Mutating a nanobody against a bacterial DUF433 domain-containing protein

Target, a DUF433 domain-containing protein (possibly a single domain of it): MNRITLEPGKRGGKPCIRGLRITVYDILSQLSQGATQQEILEDFPELEAEDILAVLSFAADRERKVYSVAV

Starting nanobody binder, numbered sequentially along the chain: QVQLQESGGGLVQAGGSLRLSCTTSGFTLRNLAYSWFRQAPGEEREFVGEISSSESDARYADSVKGRFTISRDNAKNTFYLQMNSLKTEDTAVYYCARVRLEDDYDDADDQRPWGQGTQVTVSS

Predicted starting complex, target first:
């Protein structure tokens, strides 16, 4: 599901959710600190459960594709 | 649901120091980001600074950078604004808030009601 958007100039070009100003990082940060999915949806009523899954899928895919970049 | 109460304001001479407190209640959440705003008479509310949910990051408005420091004490559900080298232009009502979008203060995506605030008055 391609719910992650990249818009130059919005949030510094960071990956956002469906064109909203909410970034992948905003949600990952909440999850990493123990927020439940329900708590996130209450704080971010613009989002749906599928958006949280999309954030996780995006992060997992990025992690799978990370390579040691020669400097 | 998260309740915030500002305190510690008062009258202080220019060049002086003051420490504001913001107490959170309802939840003891280490995953909250918190910020300070201020509003001078006849002006729009302006961003002062923010401490991230991870507690290792803070950022400040250019007008206060180097003079103000934000810290937090999660055991007391409190975060602080240490204000040093105060200037008369720092006179304002100071507010604390929970912030959903860290590092994005361009528009009102803050959906929490503002508290009463705490008055800081800097005399020359």
């Amino acid at each position: 599901m391609n719910r992650i958007t990249l818009e130059p100039g919005k949030r510094g070009g960071k990956p956002c959710i469906r064109g909203l100003r909410i970034t992948v990082y905003d949600i990952l940060s909440q999850l990493s600190q123990g927020a439940t999915q329900q708590e996130i949806l209450e704080d971010f009523p613009e989002l749906e459960a599928e958006d949280i899954l999309a954030v996780l899928s995006f992060a997992a895919d990025r992690e799978r594709k990370v390579y040691s970049v020669a400097v | 649901q998260v309740q915030l109460q500002e305190s510690g304001g008062g009258l202080v001479q220019a060049g002086g120091s003051l420490r504001l407190s913001c107490t959170t209640s309802g939840f003891t959440l280490r995953n909250l980001a918190y910020s300070w705003f201020r509003q001078a008479p006849g002006e729009e509310r302006e961003f002062v600074g923010e401490i991230s949910s991870s507690e290792s990051d803070a950022r400040y408005a250019d007008s206060v950078k180097g003079r103000f420091t934000i810290s937090r004490d999660n055991a007391k559900n409190t975060f602080y604004l240490q204000m040093n080298s105060l200037k008369t232009e720092d006179t304002a009502v100071y507010y604390c808030a929970r912030v959903r979008l860290e590092d994005d203060y361009d528009d009102a995506d803050d959906q929490r009601p503002w508290g009463q605030g705490t008055q800081v008055t800097v005399s020359s």

Every verdict on binding here comes from a prediction, with structures and outcomes alike computed rather than measured.

1. Problem: Binder S54, in CDR2, has no steady contact with the target. Is predicted binding tighter or looser after S54E? Solution: Looser. The variant cannot be placed on the target with confidence, so there are no contacts to explain the loss. The starting design remains the running best.

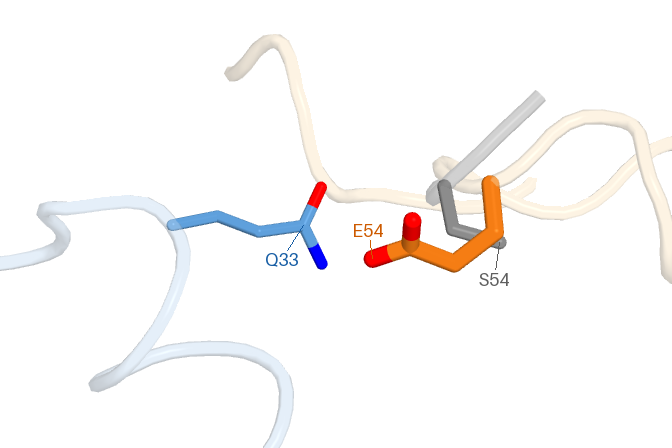
S54E near target Q33, with the variant laid onto the earlier pose, the old side chain gray, the new one orange and the target blue. The close-ups each come from a single predicted structure, whose polar contacts are dashed; the text counts only contacts that most of the models share.

2. Problem: In the binder's CDR3, the E102 backbone hydrogen-bonds to target R11, while D104 rests against R11 and forms salt bridges with target R11 and R21. Would E102P and D104P, with S54D at the noncontacting CDR2 position, weaken or strengthen the modelled grip? Solution: They weaken it, and no reliable pose emerges. Two prolines may constrain the loop too much, or an acid at position 54 may again be unwelcome. None is kept.

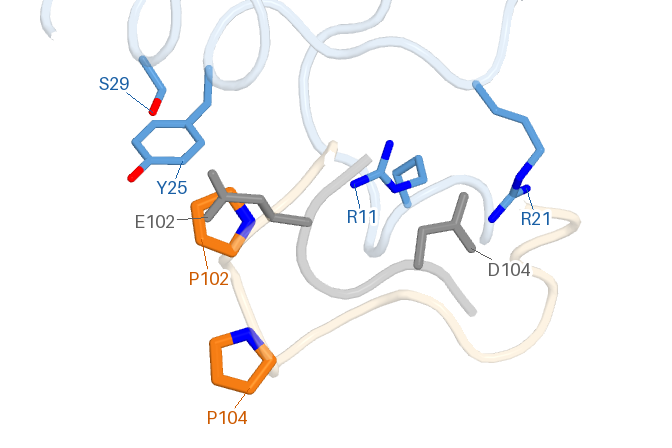
E102P and D104P with target R11, R21, Y25 and S29.

3. Problem: Binder L32, in CDR1, has no steady partner. In CDR3, D104 pairs with target R11 and R21, and Q111 grazes target E46. Is the L32Y, D104P, Q111Y variant predicted to strengthen or weaken binding? Solution: It is predicted to strengthen it, and becomes the running best. Y32 lies against target Q30 and D43 and hydrogen-bonds to both, while P104 and Y111 make no lasting contact. The pose shifts: binder L101 trades target R21 for F44, and binder D103 gains packing with target R11 and a salt bridge to R21. Tyrosine plausibly suits this polar patch, and D103 may stand in for the lost acid, but no single mutation can be credited.

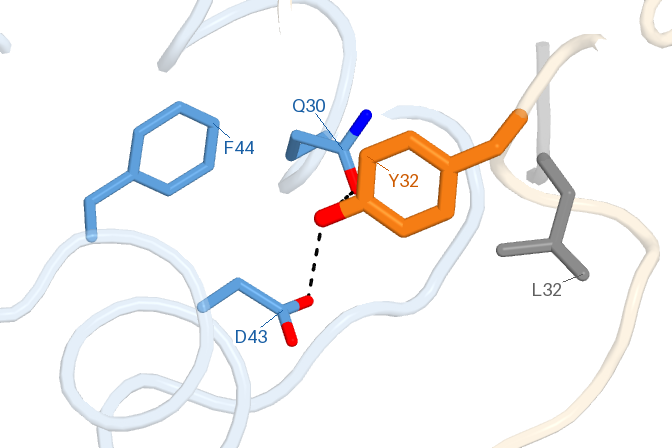
L32Y with target Q30, D43 and F44.

4. Problem: Binder L29, in CDR1, lacks a steady contact, while Y105, in CDR3, lies against target R11, G12 and K14. Are L29S and Y105S together expected to increase affinity? Solution: Yes, an increase is expected, and both join the running best. Binder S105 hydrogen-bonds to target R21, while binder S29 stays unengaged. In a shifted pose, binder R30 reaches target Q30, Q33 and A35, although Y32 loses its packing with target Q30 and D103 lets go of target R11. The smaller side chains may let the loops settle more favorably.

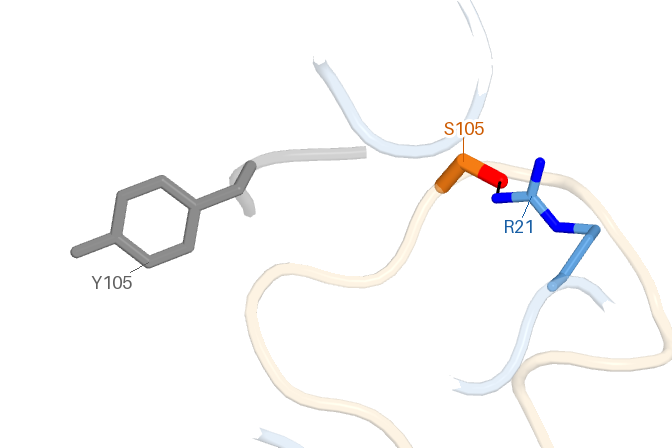
Y105S beside target R21, with the old binder laid onto the new pose.

5. Problem: Binder A58, in CDR2, has no steady partner, and D107, in CDR3, only brushes target R21. Do A58T and D107I improve the modelled fit at the interface? Solution: No, predicted binding worsens, and both are dropped. I107 now packs against target R21, while T58 remains unengaged. These contacts do not explain the decline, and either mutation could be responsible.

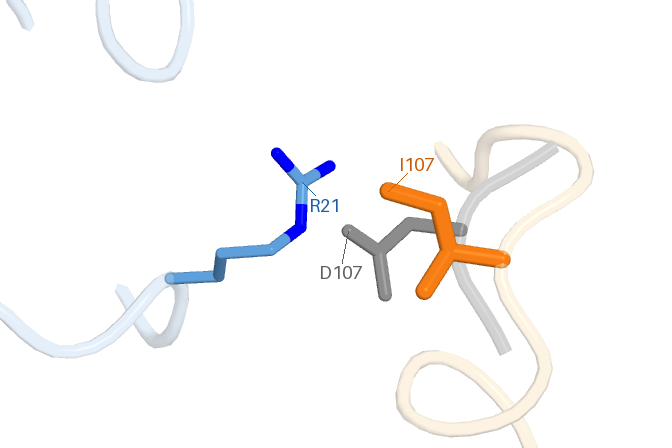
D107I beside target R21.

6. Problem: Binder N31, in CDR1, grazes target Q33, while E55 in CDR2 and V99 in CDR3 make no lasting contact. Is predicted binding tighter or looser after N31D, E55G and V99N? Solution: Tighter, and all three enter the running best. None of the new residues steadily touches the target. Binder D103 regains its salt bridge to target R11, while binder R30 loses its bonds to target Q30 and D43, and L101 leaves target I22. The benefit may be indirect, perhaps through loop shape.

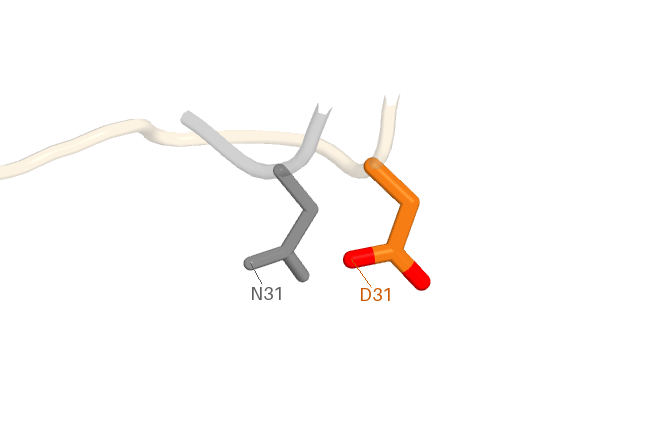
N31D, with no target residue close enough to be drawn.

7. Problem: Binder Y32 hydrogen-bonds to target Q30, L101 in CDR3 rests against target R11 and D26, and D107 brushes target R21. Would Y32R, L101T and D107G weaken or strengthen the modelled grip? Solution: They weaken it greatly and are discarded. R32 keeps the hydrogen bond, packs against target Q30 and adds a salt bridge to target D43. However, T101 touches only D26, G107 has no partner, and binder E102 loses its packing with target D26 and S29 and its hydrogen bond to the latter. One new salt bridge apparently cannot make up for a loosened CDR3.

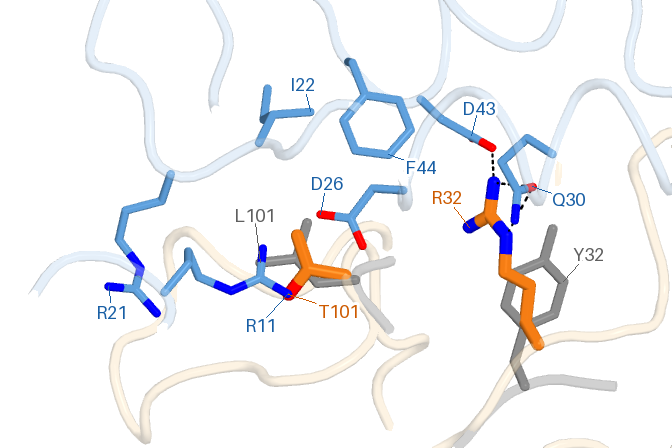
L101T and Y32R among target residues including R11, D26, Q30 and D43.

8. Problem: Binder S29 is unengaged, Y32 hydrogen-bonds to target Q30, and D110, in CDR3, forms a salt bridge with target R21. Is the S29T, Y32G, D110G variant predicted to strengthen or weaken binding? Solution: It is predicted to weaken it sharply, so the running best stands. T29 just reaches target Q33, and neither glycine holds a contact. Binder R30 regains bonds to target Q30 and D43, but the lost interactions, or the flexibility of two glycines, probably outweigh them.

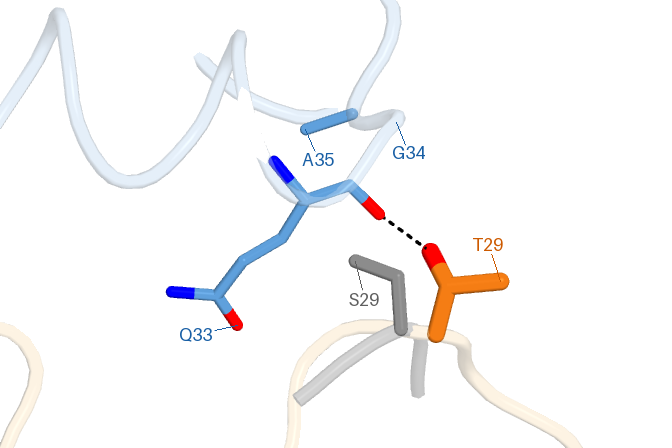
Binder S29T with target Q33, G34 and A35.

9. Problem: Binder E102 lies against target Y25, D26 and S29, hydrogen-bonding to that serine and, through its own backbone, to D26. Binder R112, also in CDR3, bonds to the target E42 backbone and rests on target D43 and P45. Are E102Y and R112L expected to increase affinity? Solution: No; little change is expected, and neither is adopted. Y102 keeps the Y25 packing and the backbone bond, while L112 retains only P45. The lost contacts may be dispensable, or the mutations may offset each other.

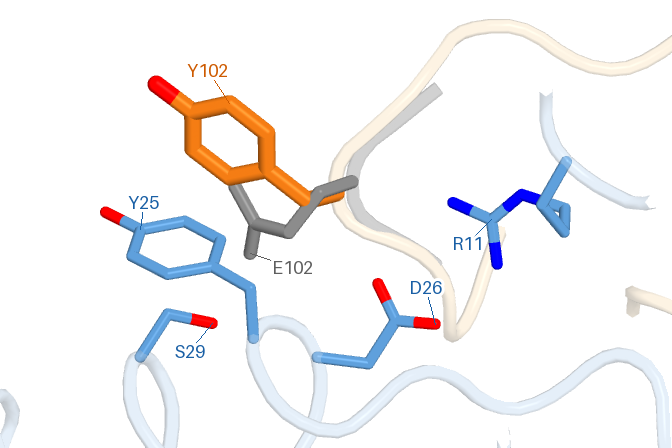
E102Y with target R11, Y25, D26 and S29.

10. Problem: Binder R100, in CDR3, hydrogen-bonds to the target D43 backbone, lies against target F44 and forms a salt bridge with target E46. Binder L101 touches target R11 and D26, and binder S29 is unengaged. Do S29Y, R100E and L101I improve modelled complementarity? Solution: No, predicted binding is far worse, with no dependable pose, and none is kept. Placing a negative charge beside target D43 and E46 is a likely cause, though this step does not isolate it.

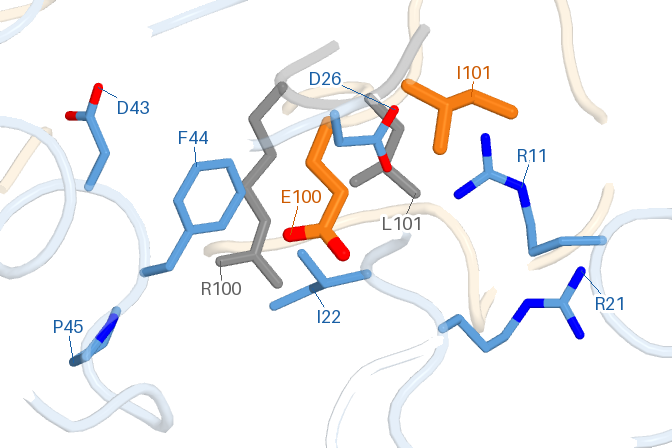
R100E and L101I among target residues including R11, D26, D43 and F44.

11. Problem: Binder R100 engages target D43, F44 and E46, while binder R112 engages target E42, D43 and P45. Is predicted binding tighter or looser after R100I and R112K? Solution: Much looser, leaving the running best unchanged. I100 keeps only the F44 packing. K112 gives up its predecessor's contacts and takes over the D43 backbone bond and the E46 salt bridge. One lysine seemingly cannot do the work of two arginines on this acidic stretch.

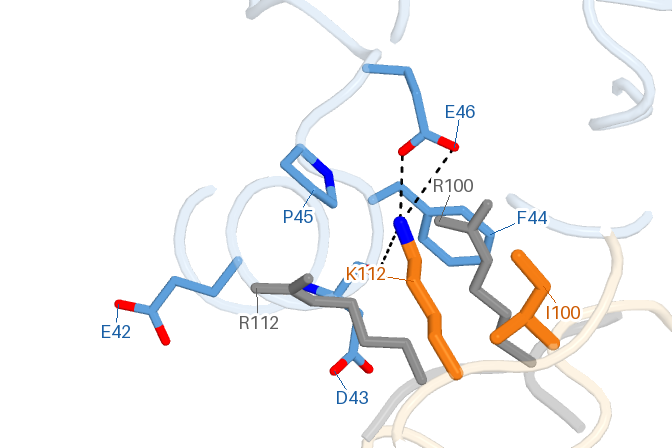
R100I and R112K with target E42, D43, F44, P45 and E46.

12. Problem: Binder L101 sits against target R11 and D26. Would L101E alone weaken or strengthen the modelled grip? Solution: It weakens it severely and is rejected. No trustworthy pose remains. Although glutamate could in principle pair with target R11, it would also sit near the negative charge of target D26, so the site probably prefers leucine's uncharged bulk.

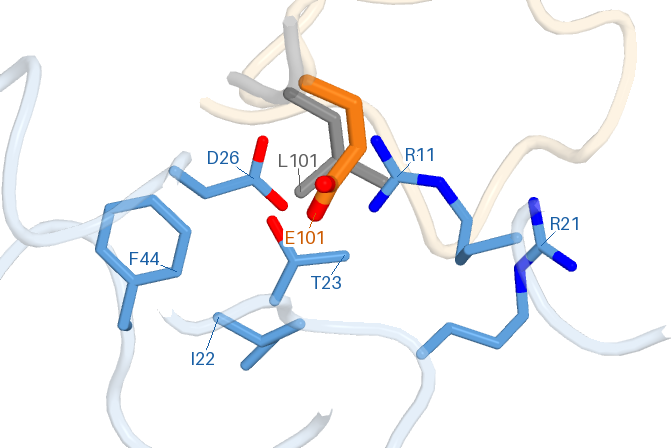
L101E, with the variant laid onto the earlier pose, among target residues including R11, R21, I22 and D26.

13. Problem: Binder R98, in CDR3, forms a salt bridge with target D43, while binder S29 has no steady partner. Is the S29I, R98L variant predicted to strengthen or weaken binding? Solution: It is predicted to weaken it greatly and is set aside. Neither new side chain engages the target, and binder R112 loses its hold on target E42 and D43. This suggests that R98 both supplies a charge pair and steadies nearby contacts, although S29I may share the blame.

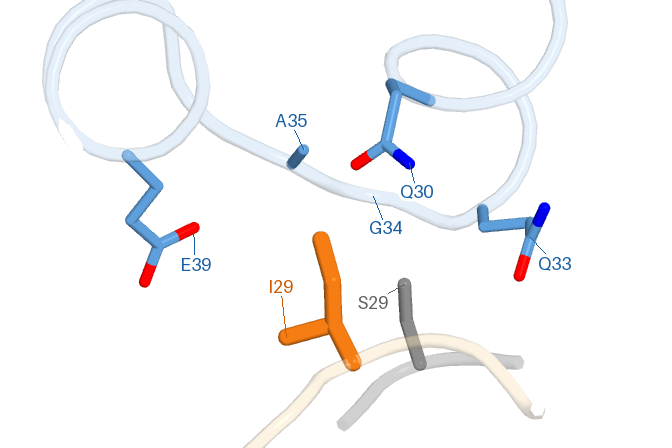
Binder S29I with target Q30, Q33, G34, A35 and E39.

14. Problem: Binder Y32 bonds to target Q30, E102 engages target Y25, D26 and S29, and D110 pairs with target R21. Are Y32L, E102Y and D110S expected to increase affinity? Solution: No; a large decrease is expected, and the running best stands. L32 and S110 lose their partners, and Y102 keeps only the Y25 packing and the backbone bond to D26. Binder L101 slips off target R11, while binder R30 and R100 gain polar contacts. Since E102Y appears in the neutral step 9, suspicion falls on positions 32 and 110, which also change together in step 8.

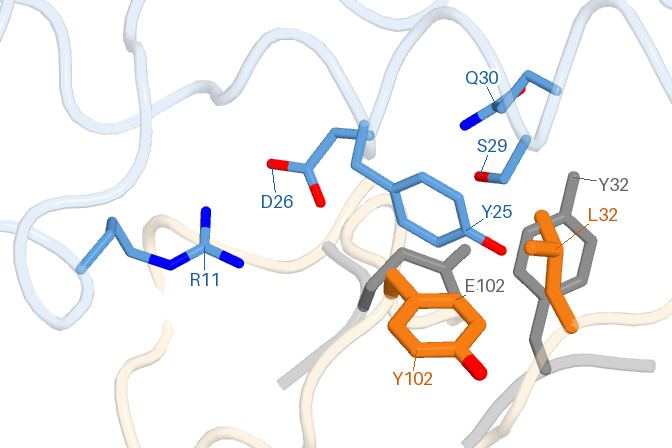
E102Y and Y32L with target R11, Y25, D26, S29 and Q30.

15. Problem: Binder R30, in CDR1, rests on target Q33, R98 pairs with target D43, and R100 holds target D43, F44 and E46. Do R30F, R98G and R100Y improve the modelled fit? Solution: No, predicted binding falls steeply, and none is carried forward. The variant has no convincing pose, plausibly because it removes positive charges that face the target's acidic stretch.

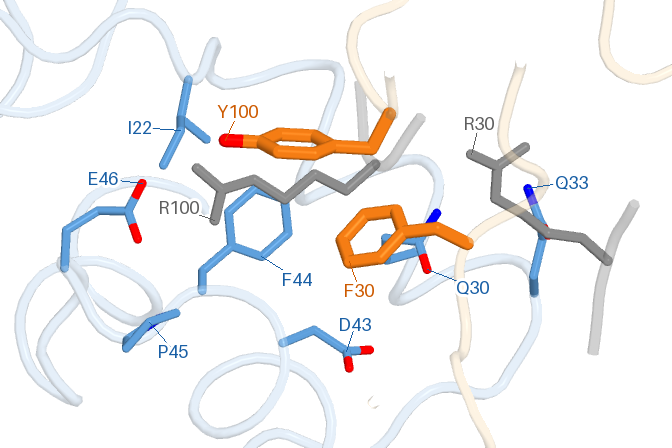
R100Y and R30F among target residues including Q30, Q33, D43, F44 and E46.

16. Problem: Binder R112 bonds to the target E42 backbone and lies against target D43 and P45. Is predicted binding tighter or looser after R112W? Solution: Looser, so arginine stays. W112 retains only the D43 packing. Leucine also loses the hydrogen bond in step 9, with no net cost alongside E102Y, so tryptophan's bulk or the missing P45 contact may matter more.

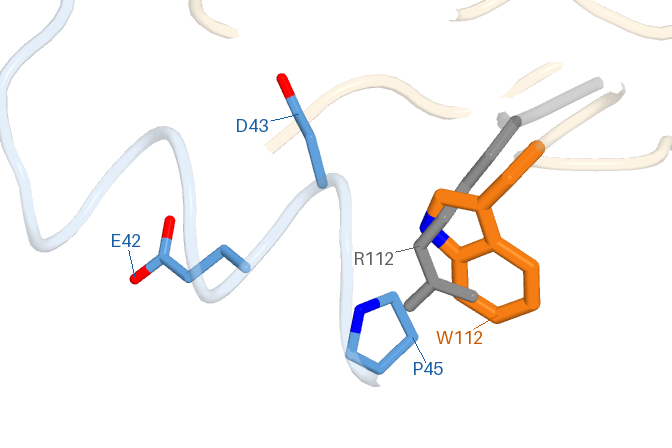
R112W with target E42, D43 and P45.

17. Problem: Binder D107 makes only glancing contact with target R21. Would D107L weaken or strengthen the modelled grip? Solution: It strengthens it and joins the running best. L107 packs against target R21, probably taking advantage of the hydrocarbon portion of arginine's side chain. Isoleucine also packs there in step 5, so the different outcomes may reflect side-chain shape or that step's accompanying A58T.

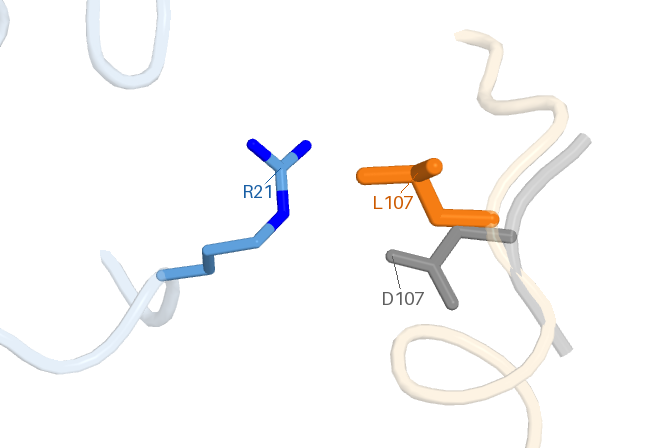
D107L beside target R21.

18. Problem: Binder R100 and R112 together cover target E42 through E46, while binder D110 now both packs and forms a salt bridge with target R21. Is the R100Y, D110I, R112S variant predicted to strengthen or weaken binding? Solution: It is predicted to weaken it drastically and is not kept. The binder cannot be placed reliably, probably because charged partners for two target patches disappear at once.

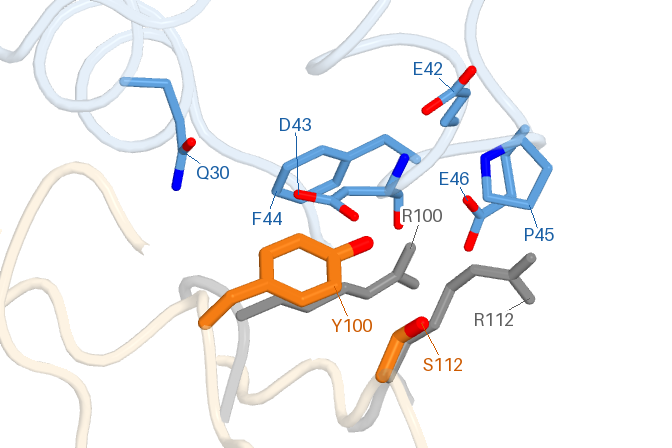
R100Y and R112S, with the variant laid onto the earlier pose, near target Q30 and E42 through E46.

The overall best design comes from step 17. It carries L29S, N31D, L32Y, E55G, V99N, D104P, Y105S, D107L and Q111Y, has a confidently modelled interface, and is predicted to bind far better than the starting nanobody.

Its sequence: QVQLQESGGGLVQAGGSLRLSCTTSGFTSRDYAYSWFRQAPGEEREFVGEISSSGSDARYADSVKGRFTISRDNAKNTFYLQMNSLKTEDTAVYYCARNRLEDPSDLADDYRPWGQGTQVTVSS

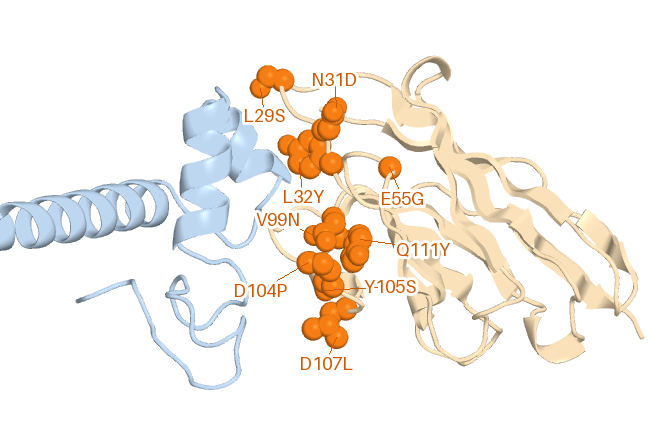
The whole final complex, with the target pale blue, the binder pale orange and the side chains that differ from the start as orange spheres.

Against this target, the predictions favor a CDR3 that matches two oppositely charged patches. The target's acidic stretch calls for positive side chains: binder R98 pairs with target D43, R100 engages target D43, F44 and E46, and the apparently more tolerant R112 meets target E42, D43 and P45. The basic patch calls for acids supported by nonpolar packing: binder D103 pairs with target R11 and K14, while D110 and L107 share target R21. Leucine is also favored at binder position 101, against target R11 and D26, next to E102, which covers target Y25, D26 and S29 but may be replaceable.

In CDR1, binder S29 and R30 meet target Q33. Tyrosine is favored at binder position 32, with some doubt: every variant replacing it fares much worse in the predictions, but each carries other mutations, and Y32 is not among the final model's steady contacts.

The predictions argue against an acid at binder position 101, glutamate at 54 and tryptophan at 112, each tested alone. They also strongly disfavor every tested combination that removes binder R98, R100 or D110.